# Reshaping a minibinder for a bacterial PIN domain

The target is a PIN domain-containing protein from Pseudomonadota. Its binding site is mostly helical, with a short loop alongside, and mixes hydrophobic and charged side chains.

Target sequence: MAAVLVDAGPMVAIFGARQPRAKHYLELFKRAAEMRCSLSTTWPCVVEASYLLAPPQRYTFLRWVGAGALAVFPFQQEMLEEFVALMQRYTQTPRTEMDLADASLLWLASDTGVTTIMTTDVRDFSRYRLADGRGFDIL

Starting minibinder, 67 residues: MKKASKKELEEVKKEVYKIVEKFAKKNPDNPELIELAKDLAELVLQAYKEGEDDFEAKFDFIAFSLQ

Predicted complex (target, then binder):
């Protein structure tokens, strides 16, 4: 069974009104479901998507997550030191800051070995590297 | 990307709610899933009403997800 990580951007594209590239991500989610791919994310990504969506789409999105459409991975609070280290490594200016959601996905990729990802942030995810040197395969 | 007429919107609404009704019959003891299905239906109807380019993709998404 294939596995795919999901950032906040594609979730916003699916549930938001008048989203650029919405058709692209709707097709990717449909294909993933048809192939029975595991879709995984982290709680920071869910929070970010929820924040970016407006009512009522925010509530629809949260119900969809709660129904099990994505596997949402937790992490222990001790992991925040590692996340800060990642965020400091990849932040070159305030405009290129790696945020908590990005750090949590890079951590999840390293923890699971999954490098296939849906993200609207192609520029940033193209430059991130796992501890073993692998990059992301961006859909 | 024209906005839909009132007649066209009612026809689409009937089709989307057929999907919701079928899903509800398969899940009679799970009110949270039925509520989700109705919310997804409204997402599709809003996209159609506003003439959004992603309407057909959204319709396909919920038809597949709720089968």
């Amino acid at each position: 069974m294939a596995a795919v990580l999901v950032d906040a951007g594609p979730m916003v594209a699916i549930f938001g009104a008048r989203q650029p590239r919405a058709k692209h991500y709707l097709e990717l989610f449909k294909r993933a479901a048809e192939m029975r791919c595991s879709l995984s994310t982290t709680w920071p990504c869910v929070v970010e998507a929820s924040y970016l969506l407006a009512p009522p789409q925010r509530y629809t999105f949260l119900r969809w997550v709660g129904a099990g459409a994505l596997a949402v991975f937790p992490f222990q609070q001790e992991m925040l030191e590692e996340f800060v280290a990642l965020m400091q490594r990849y932040t070159q200016t305030p405009r290129t800051e790696m945020d908590l959601a990005d750090a949590s996905l890079l951590w999840l990729a390293s923890d699971t070995g999954v490098t296939t990802i849906m993200t609207t942030d192609v520029r940033d995810f193209s430059r991130y590297r796992l501890a073993d040197g692998r990059g992301f395969d961006i859909l | 990307m024209k906005k839909a007429s009132k007649k066209e919107l009612e026809e689409v609404k009937k089709e989307v709610y057929k999907i919701v009704e079928k899903f509800a019959k398969k899940n009679p003891d799970n009110p949270e899933l039925i509520e989700l299905a109705k919310d997804l239906a409204e997402l599709v109807l809003q996209a159609y009403k506003e003439g959004e380019d992603d309407f057909e993709a959204k319709f396909d998404f919920i038809a597949f997800s709720l089968q």

The binder's second helix meets target Phe15, Thr60, Arg63 and Trp64, while its third lies against target Ile14, Leu26 and their neighbors. Every structure and outcome here is computed, not measured. Each variant is compared with the parent sequence, the best design so far.

## 1. Asp54→Lys and Phe61→Met

What happens when a charge reversal accompanies the loss of an aromatic ring?

Result: Predicted affinity falls. In the parent sequence, binder Asp54 rests on target Ala22, and binder Phe61 contacts target Ile14, Leu26 and Trp64. The variant has no reliable placement, and neither change can be blamed alone.

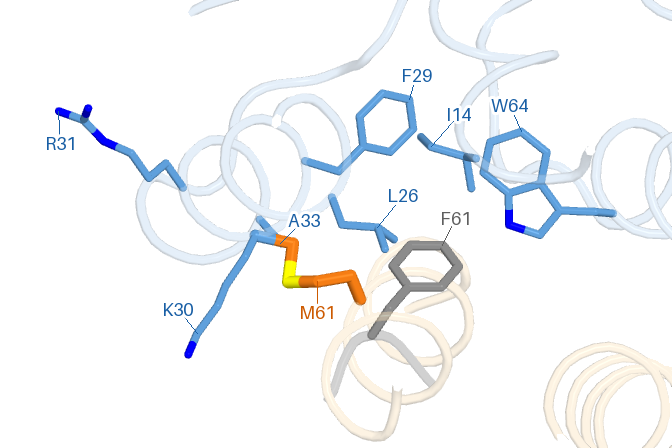
Phe61→Met, with the old side chain gray, the new one orange, and target residues including Ile14, Leu26 and Trp64 blue. Here and below, any dashes link polar atoms that lie close in one sampled model; the discussion ignores those that don't recur across predictions.

## 2. Leu43→Glu

How does an acid fare at position 43?

Result: The change is predicted to be harmful. Binder Leu43 lies against target Phe15, and with glutamate the binding arrangement becomes uncertain. Burying a charge beside that ring is probably costly.

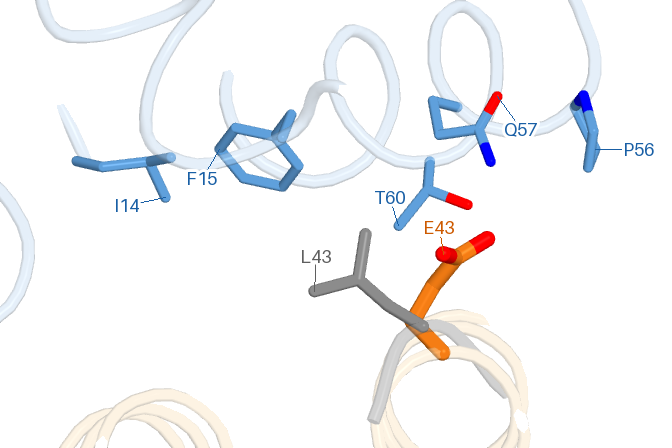
Leu43→Glu near target Ile14, Phe15 and Thr60.

## 3. Leu40→His and Phe61→Asn

Can polar side chains replace two hydrophobic ones?

Result: Predicted affinity falls sharply. Binder Leu40 normally touches target Thr60, while Phe61 covers the target's hydrophobic patch. No dependable complex emerges, plausibly because the replacements cover nonpolar surface poorly.

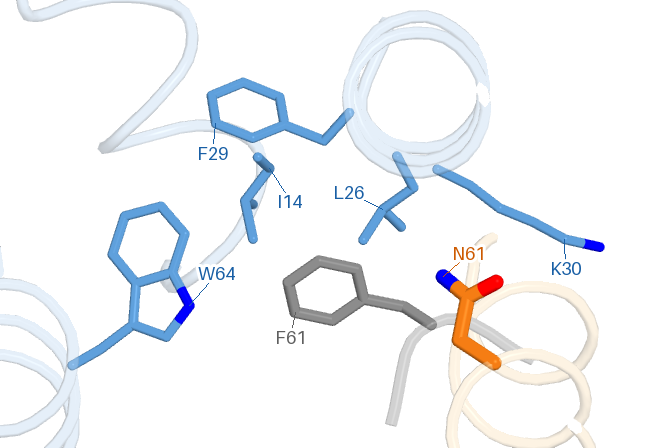
Phe61→Asn, overlaid on the parent's pose, near target Ile14, Leu26 and Trp64.

## 4. Leu36→Trp

What does a large ring do at position 36?

Result: It is predicted to be damaging. Binder Leu36 sits against target Arg63 and Trp64, whereas the variant cannot be placed with confidence. Tryptophan's fused rings may be too broad here.

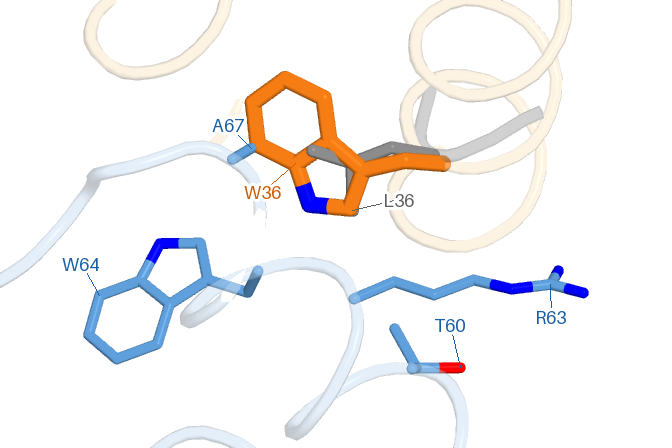
Leu36→Trp beside target Arg63, Trp64 and Ala67.

## 5. Glu52→Asp and Gln67→Ala

What comes of shortening a loop acid and the terminal side chain?

Result: Predicted affinity rises, and this variant becomes the parent sequence. Binder Glu52 leans on target Arg18 and hydrogen-bonds to its backbone, while Asp52 only grazes it. Binder position 67 has no lasting target contact in either form, so the contacts leave the gain unexplained.

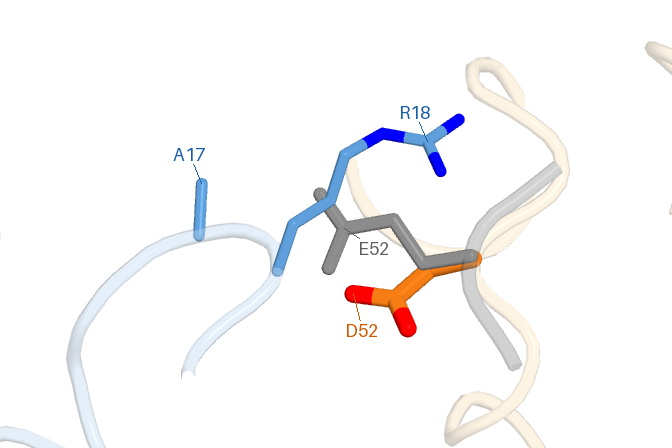
Glu52→Asp beside target Ala17 and Arg18.

## 6. Asp39→Trp

How does a bulky aromatic fare at position 39?

Result: It is predicted to be severely harmful. Binder Asp39 touches target Thr60 and forms a salt bridge with target Arg63. The variant has no convincing bound arrangement. Tryptophan removes the charge and probably crowds both neighbors.

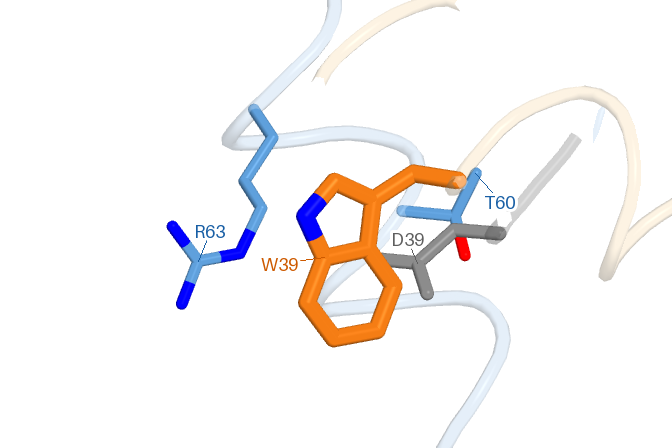
Asp39→Trp beside target Thr60 and Arg63.

## 7. Leu43→Met, Glu50→Leu and Phe61→Gly

What if methionine and leucine enter the second helix, and glycine the third?

Result: Predicted affinity falls steeply. In the parent sequence, Leu43 meets target Phe15, Glu50's backbone hydrogen-bonds to target Arg18, and Phe61 touches target Ile14, Leu26, Phe29 and Trp64. The variant's placement is unreliable. Glycine is a likely suspect, since it removes the ring and tends to loosen helices, but its effect is not isolated.

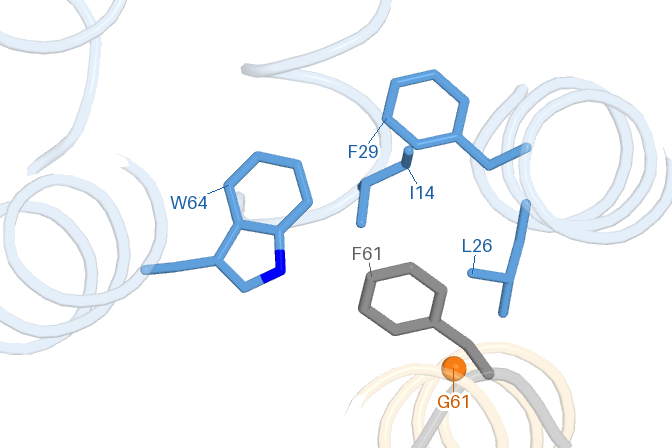
Phe61→Gly among target Ile14, Leu26, Phe29 and Trp64.

## 8. Asp39→Leu and Phe64→Tyr

What follows when one site loses a charge and another gains a hydroxyl?

Result: The pair is predicted to be damaging. Binder Leu39 loses the salt bridge and only brushes target Thr60 and Arg63. Binder Tyr64 trades target Ala33 for Lys30 and adds a hydrogen bond to target Glu34, while binder Asp60 gains a salt bridge to Lys30. These additions apparently fail to compensate.

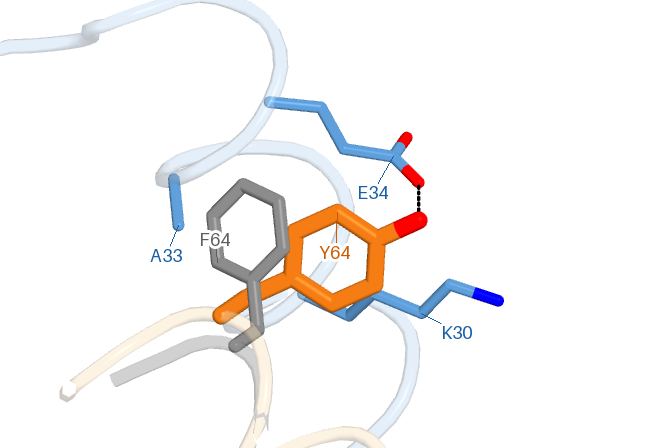
Phe64→Tyr near target Lys30, Ala33 and Glu34.

## 9. Tyr17→Asp

Does an acid in the first helix matter?

Result: The change is predicted to be harmless, with no clear gain, and is not kept. Neither side chain makes consistent contact with the target.

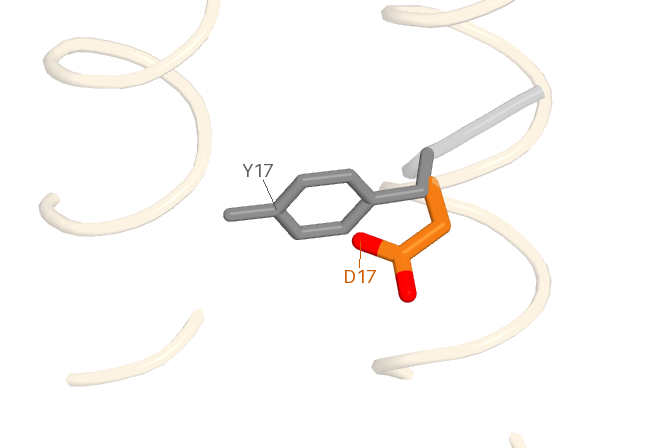
Tyr17→Asp, with no target residue close enough to show.

## 10. Glu50→Asp, Lys58→Trp and Phe61→Met

How does a shorter acid combine with a ring added at 58 and removed at 61?

Result: The combination is predicted to be highly damaging. Binder Lys58 ordinarily hydrogen-bonds to the backbone of target Gly16 and rests on target Leu26, which binder Phe61 also touches. No trustworthy complex is modelled, perhaps because two neighboring anchors change together.

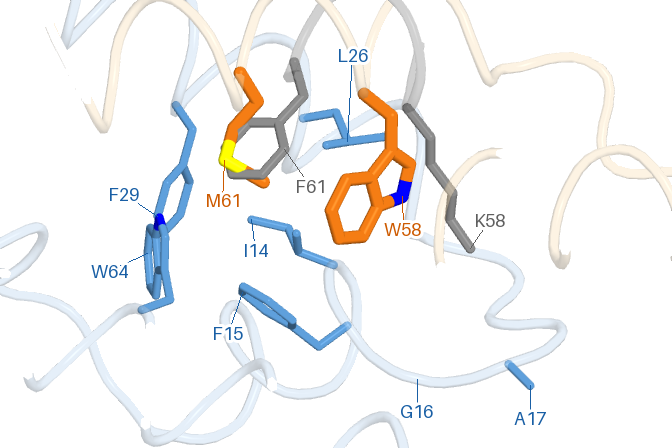
Phe61→Met and Lys58→Trp near target Ile14, Gly16, Leu26 and Trp64.

## 11. Lys58→His

Can histidine stand in for this lysine?

Result: Predicted affinity falls a long way. The binder's position becomes uncertain. Histidine is shorter and less flexible, so it probably cannot reach the backbone of target Gly16 while lying along Leu26.

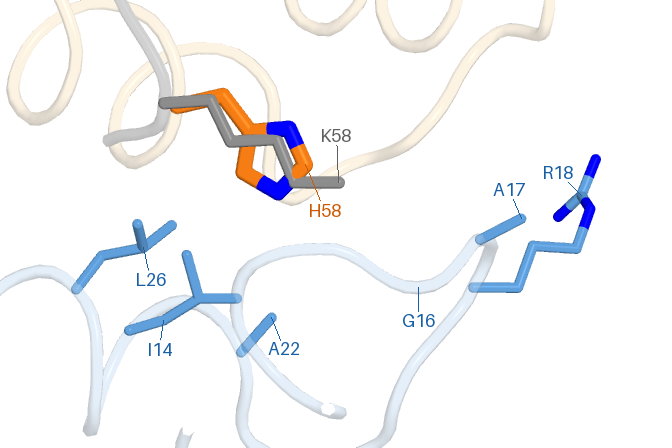
Lys58→His near target Gly16, Ala22 and Leu26.

## 12. Asp39→Thr

What does a neutral, polar side chain do at position 39?

Result: It is predicted to be harmful. Binder Thr39 hydrogen-bonds to target Thr60, and binder Asp60 pairs with target Lys30, but the bridge to target Arg63 disappears. That lost contact, or threonine's branched shape within a helix, may be responsible.

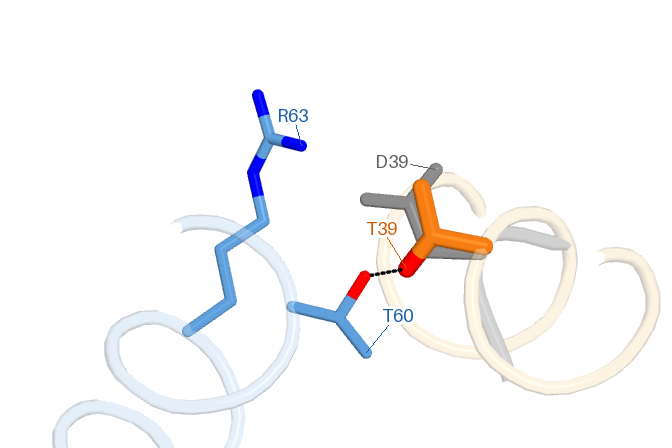
Asp39→Thr beside target Thr60 and Arg63.

## 13. Leu43→Ile

Does the branching of side chain 43 matter?

Result: Isoleucine is predicted to be tolerated, about level with the parent sequence, which stays. It keeps contact with target Phe15 and adds Thr60, suggesting that this spot accepts different hydrophobic shapes.

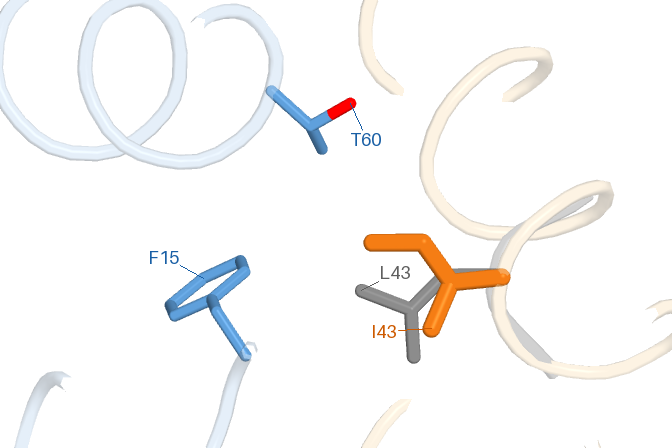
Leu43→Ile beside target Phe15 and Thr60.

## 14. Asp39→Ser, Leu43→Met and Glu50→Asp

What do these three changes along the second helix do together?

Result: They are predicted to be advantageous, and all are carried forward. Binder Ser39 still touches target Thr60 and replaces the salt bridge to Arg63 with a hydrogen bond. Met43 stays on target Phe15, and Asp50 keeps the backbone hydrogen bond to target Arg18. Binder Lys58 and Phe61 lose touch with target Leu26 and Phe29, respectively. Compact serine may fit better than threonine, but no single change can claim the gain.

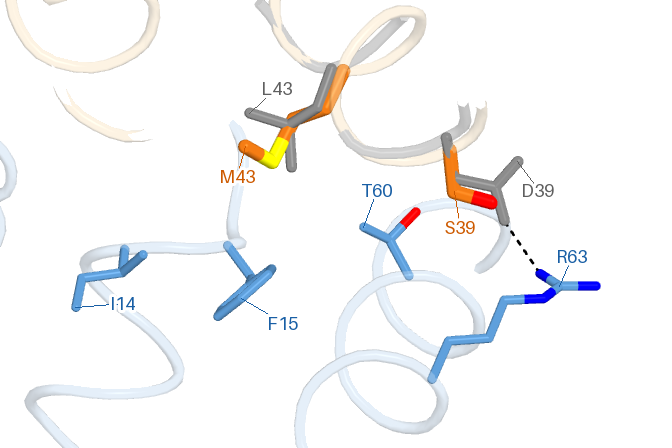
Asp39→Ser and Leu43→Met near target Phe15, Thr60 and Arg63.

## 15. Leu36→Tyr

How does tyrosine fare at position 36?

Result: Predicted affinity rises, giving a new parent sequence. Binder Tyr36 retains target Arg63 and Trp64 and also reaches Ala67. Its single ring may fit where tryptophan's pair does not.

Elsewhere, binder Lys58 regains target Leu26, and binder Phe64 trades target Glu34 for Phe29. The binder's loop loses Asp52's hydrogen bond to target Arg18, present in the previous parent, and Asp54's contact with target Ala22.

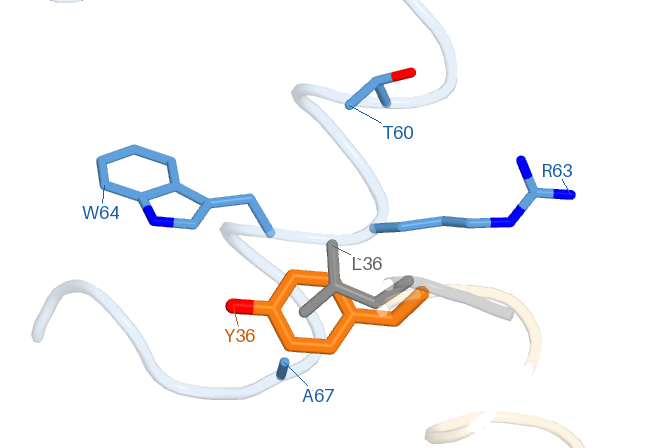
Leu36→Tyr beside target Arg63, Trp64 and Ala67.

## 16. Phe64→Ala

What happens when side chain 64 shrinks to a methyl group?

Result: The change is predicted to be helpful and is kept. Binder Phe64 touches target Phe29, Lys30 and Ala33, whereas alanine touches only Lys30. A salt bridge from binder Asp60 to Lys30 also goes. These losses do not explain the gain, though less bulk might let the helix settle more comfortably.

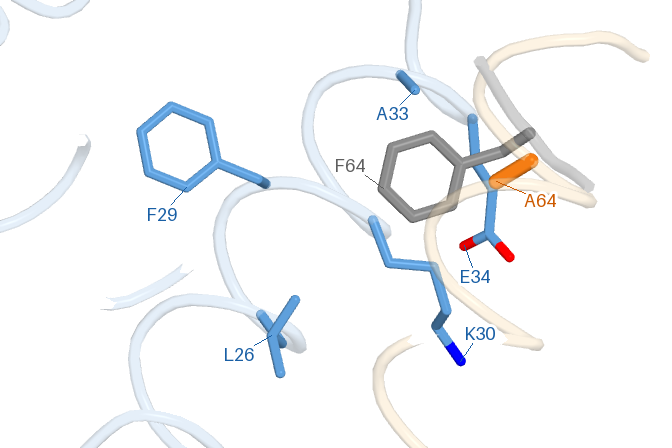
Phe64→Ala near target Phe29, Lys30 and Ala33.

## 17. Ala64→Leu

What about an intermediate size at the same position?

Result: Predicted affinity falls, so alanine stays. Leucine keeps target Lys30 and adds Ala33, but its bulk may cost more than the extra contact returns.

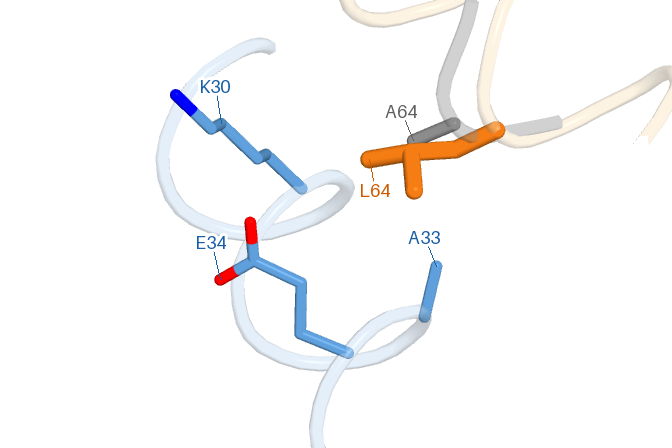
Ala64→Leu near target Lys30, Ala33 and Glu34.

## 18. Lys22→Glu and Glu32→Arg

Do two opposite charge reversals make a difference?

Result: Predicted affinity is essentially unchanged, and the parent sequence stands. Neither binder position engages the target steadily, before or after.

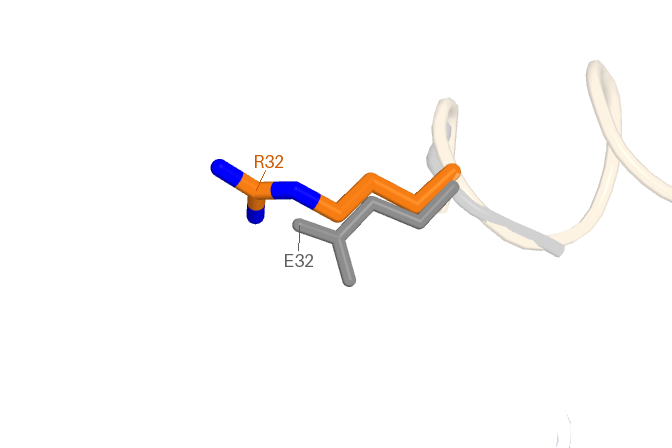
Glu32→Arg, with no target residue near enough to draw.

## What this target wants from a binder

The best design is variant 16, predicted to bind far better than the start. It carries Leu36→Tyr, Asp39→Ser, Leu43→Met, Glu50→Asp, Glu52→Asp, Phe64→Ala and Gln67→Ala, and its interface is modelled with confidence.

Final sequence: MKKASKKELEEVKKEVYKIVEKFAKKNPDNPELIEYAKSLAEMVLQAYKDGDDDFEAKFDFIAASLA

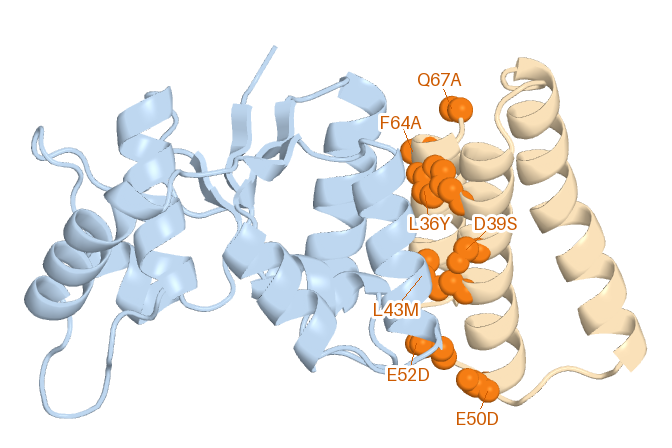
The final complex, with the target pale blue, the binder pale orange, and side chains that differ from the start as orange spheres.

The predictions favor a hydrophobic center. Binder Phe61 nestles among target Ile14, Phe15, Leu26, Phe29 and Trp64, and every variant replacing it does worse, though always with other changes present. Binder position 43 suits leucine, isoleucine or methionine against target Phe15, and position 36 favors tyrosine across target Arg63, Trp64 and Ala67.

Around that center, they favor well-placed polar groups. Binder Lys58 reaches the backbone of target Gly16, and the backbone at binder position 50 bonds to target Arg18. Position 39 suits a small polar residue, aspartate or serine, with serine hydrogen-bonding to target Thr60 in the final model. Position 64, facing target Lys30, does best with alanine.

The predictions argue against glutamate at binder position 43, tryptophan at 36, bulky or branched residues at 39, histidine at 58 and large side chains at 64. Adding contacts is not enough in itself to raise predicted affinity.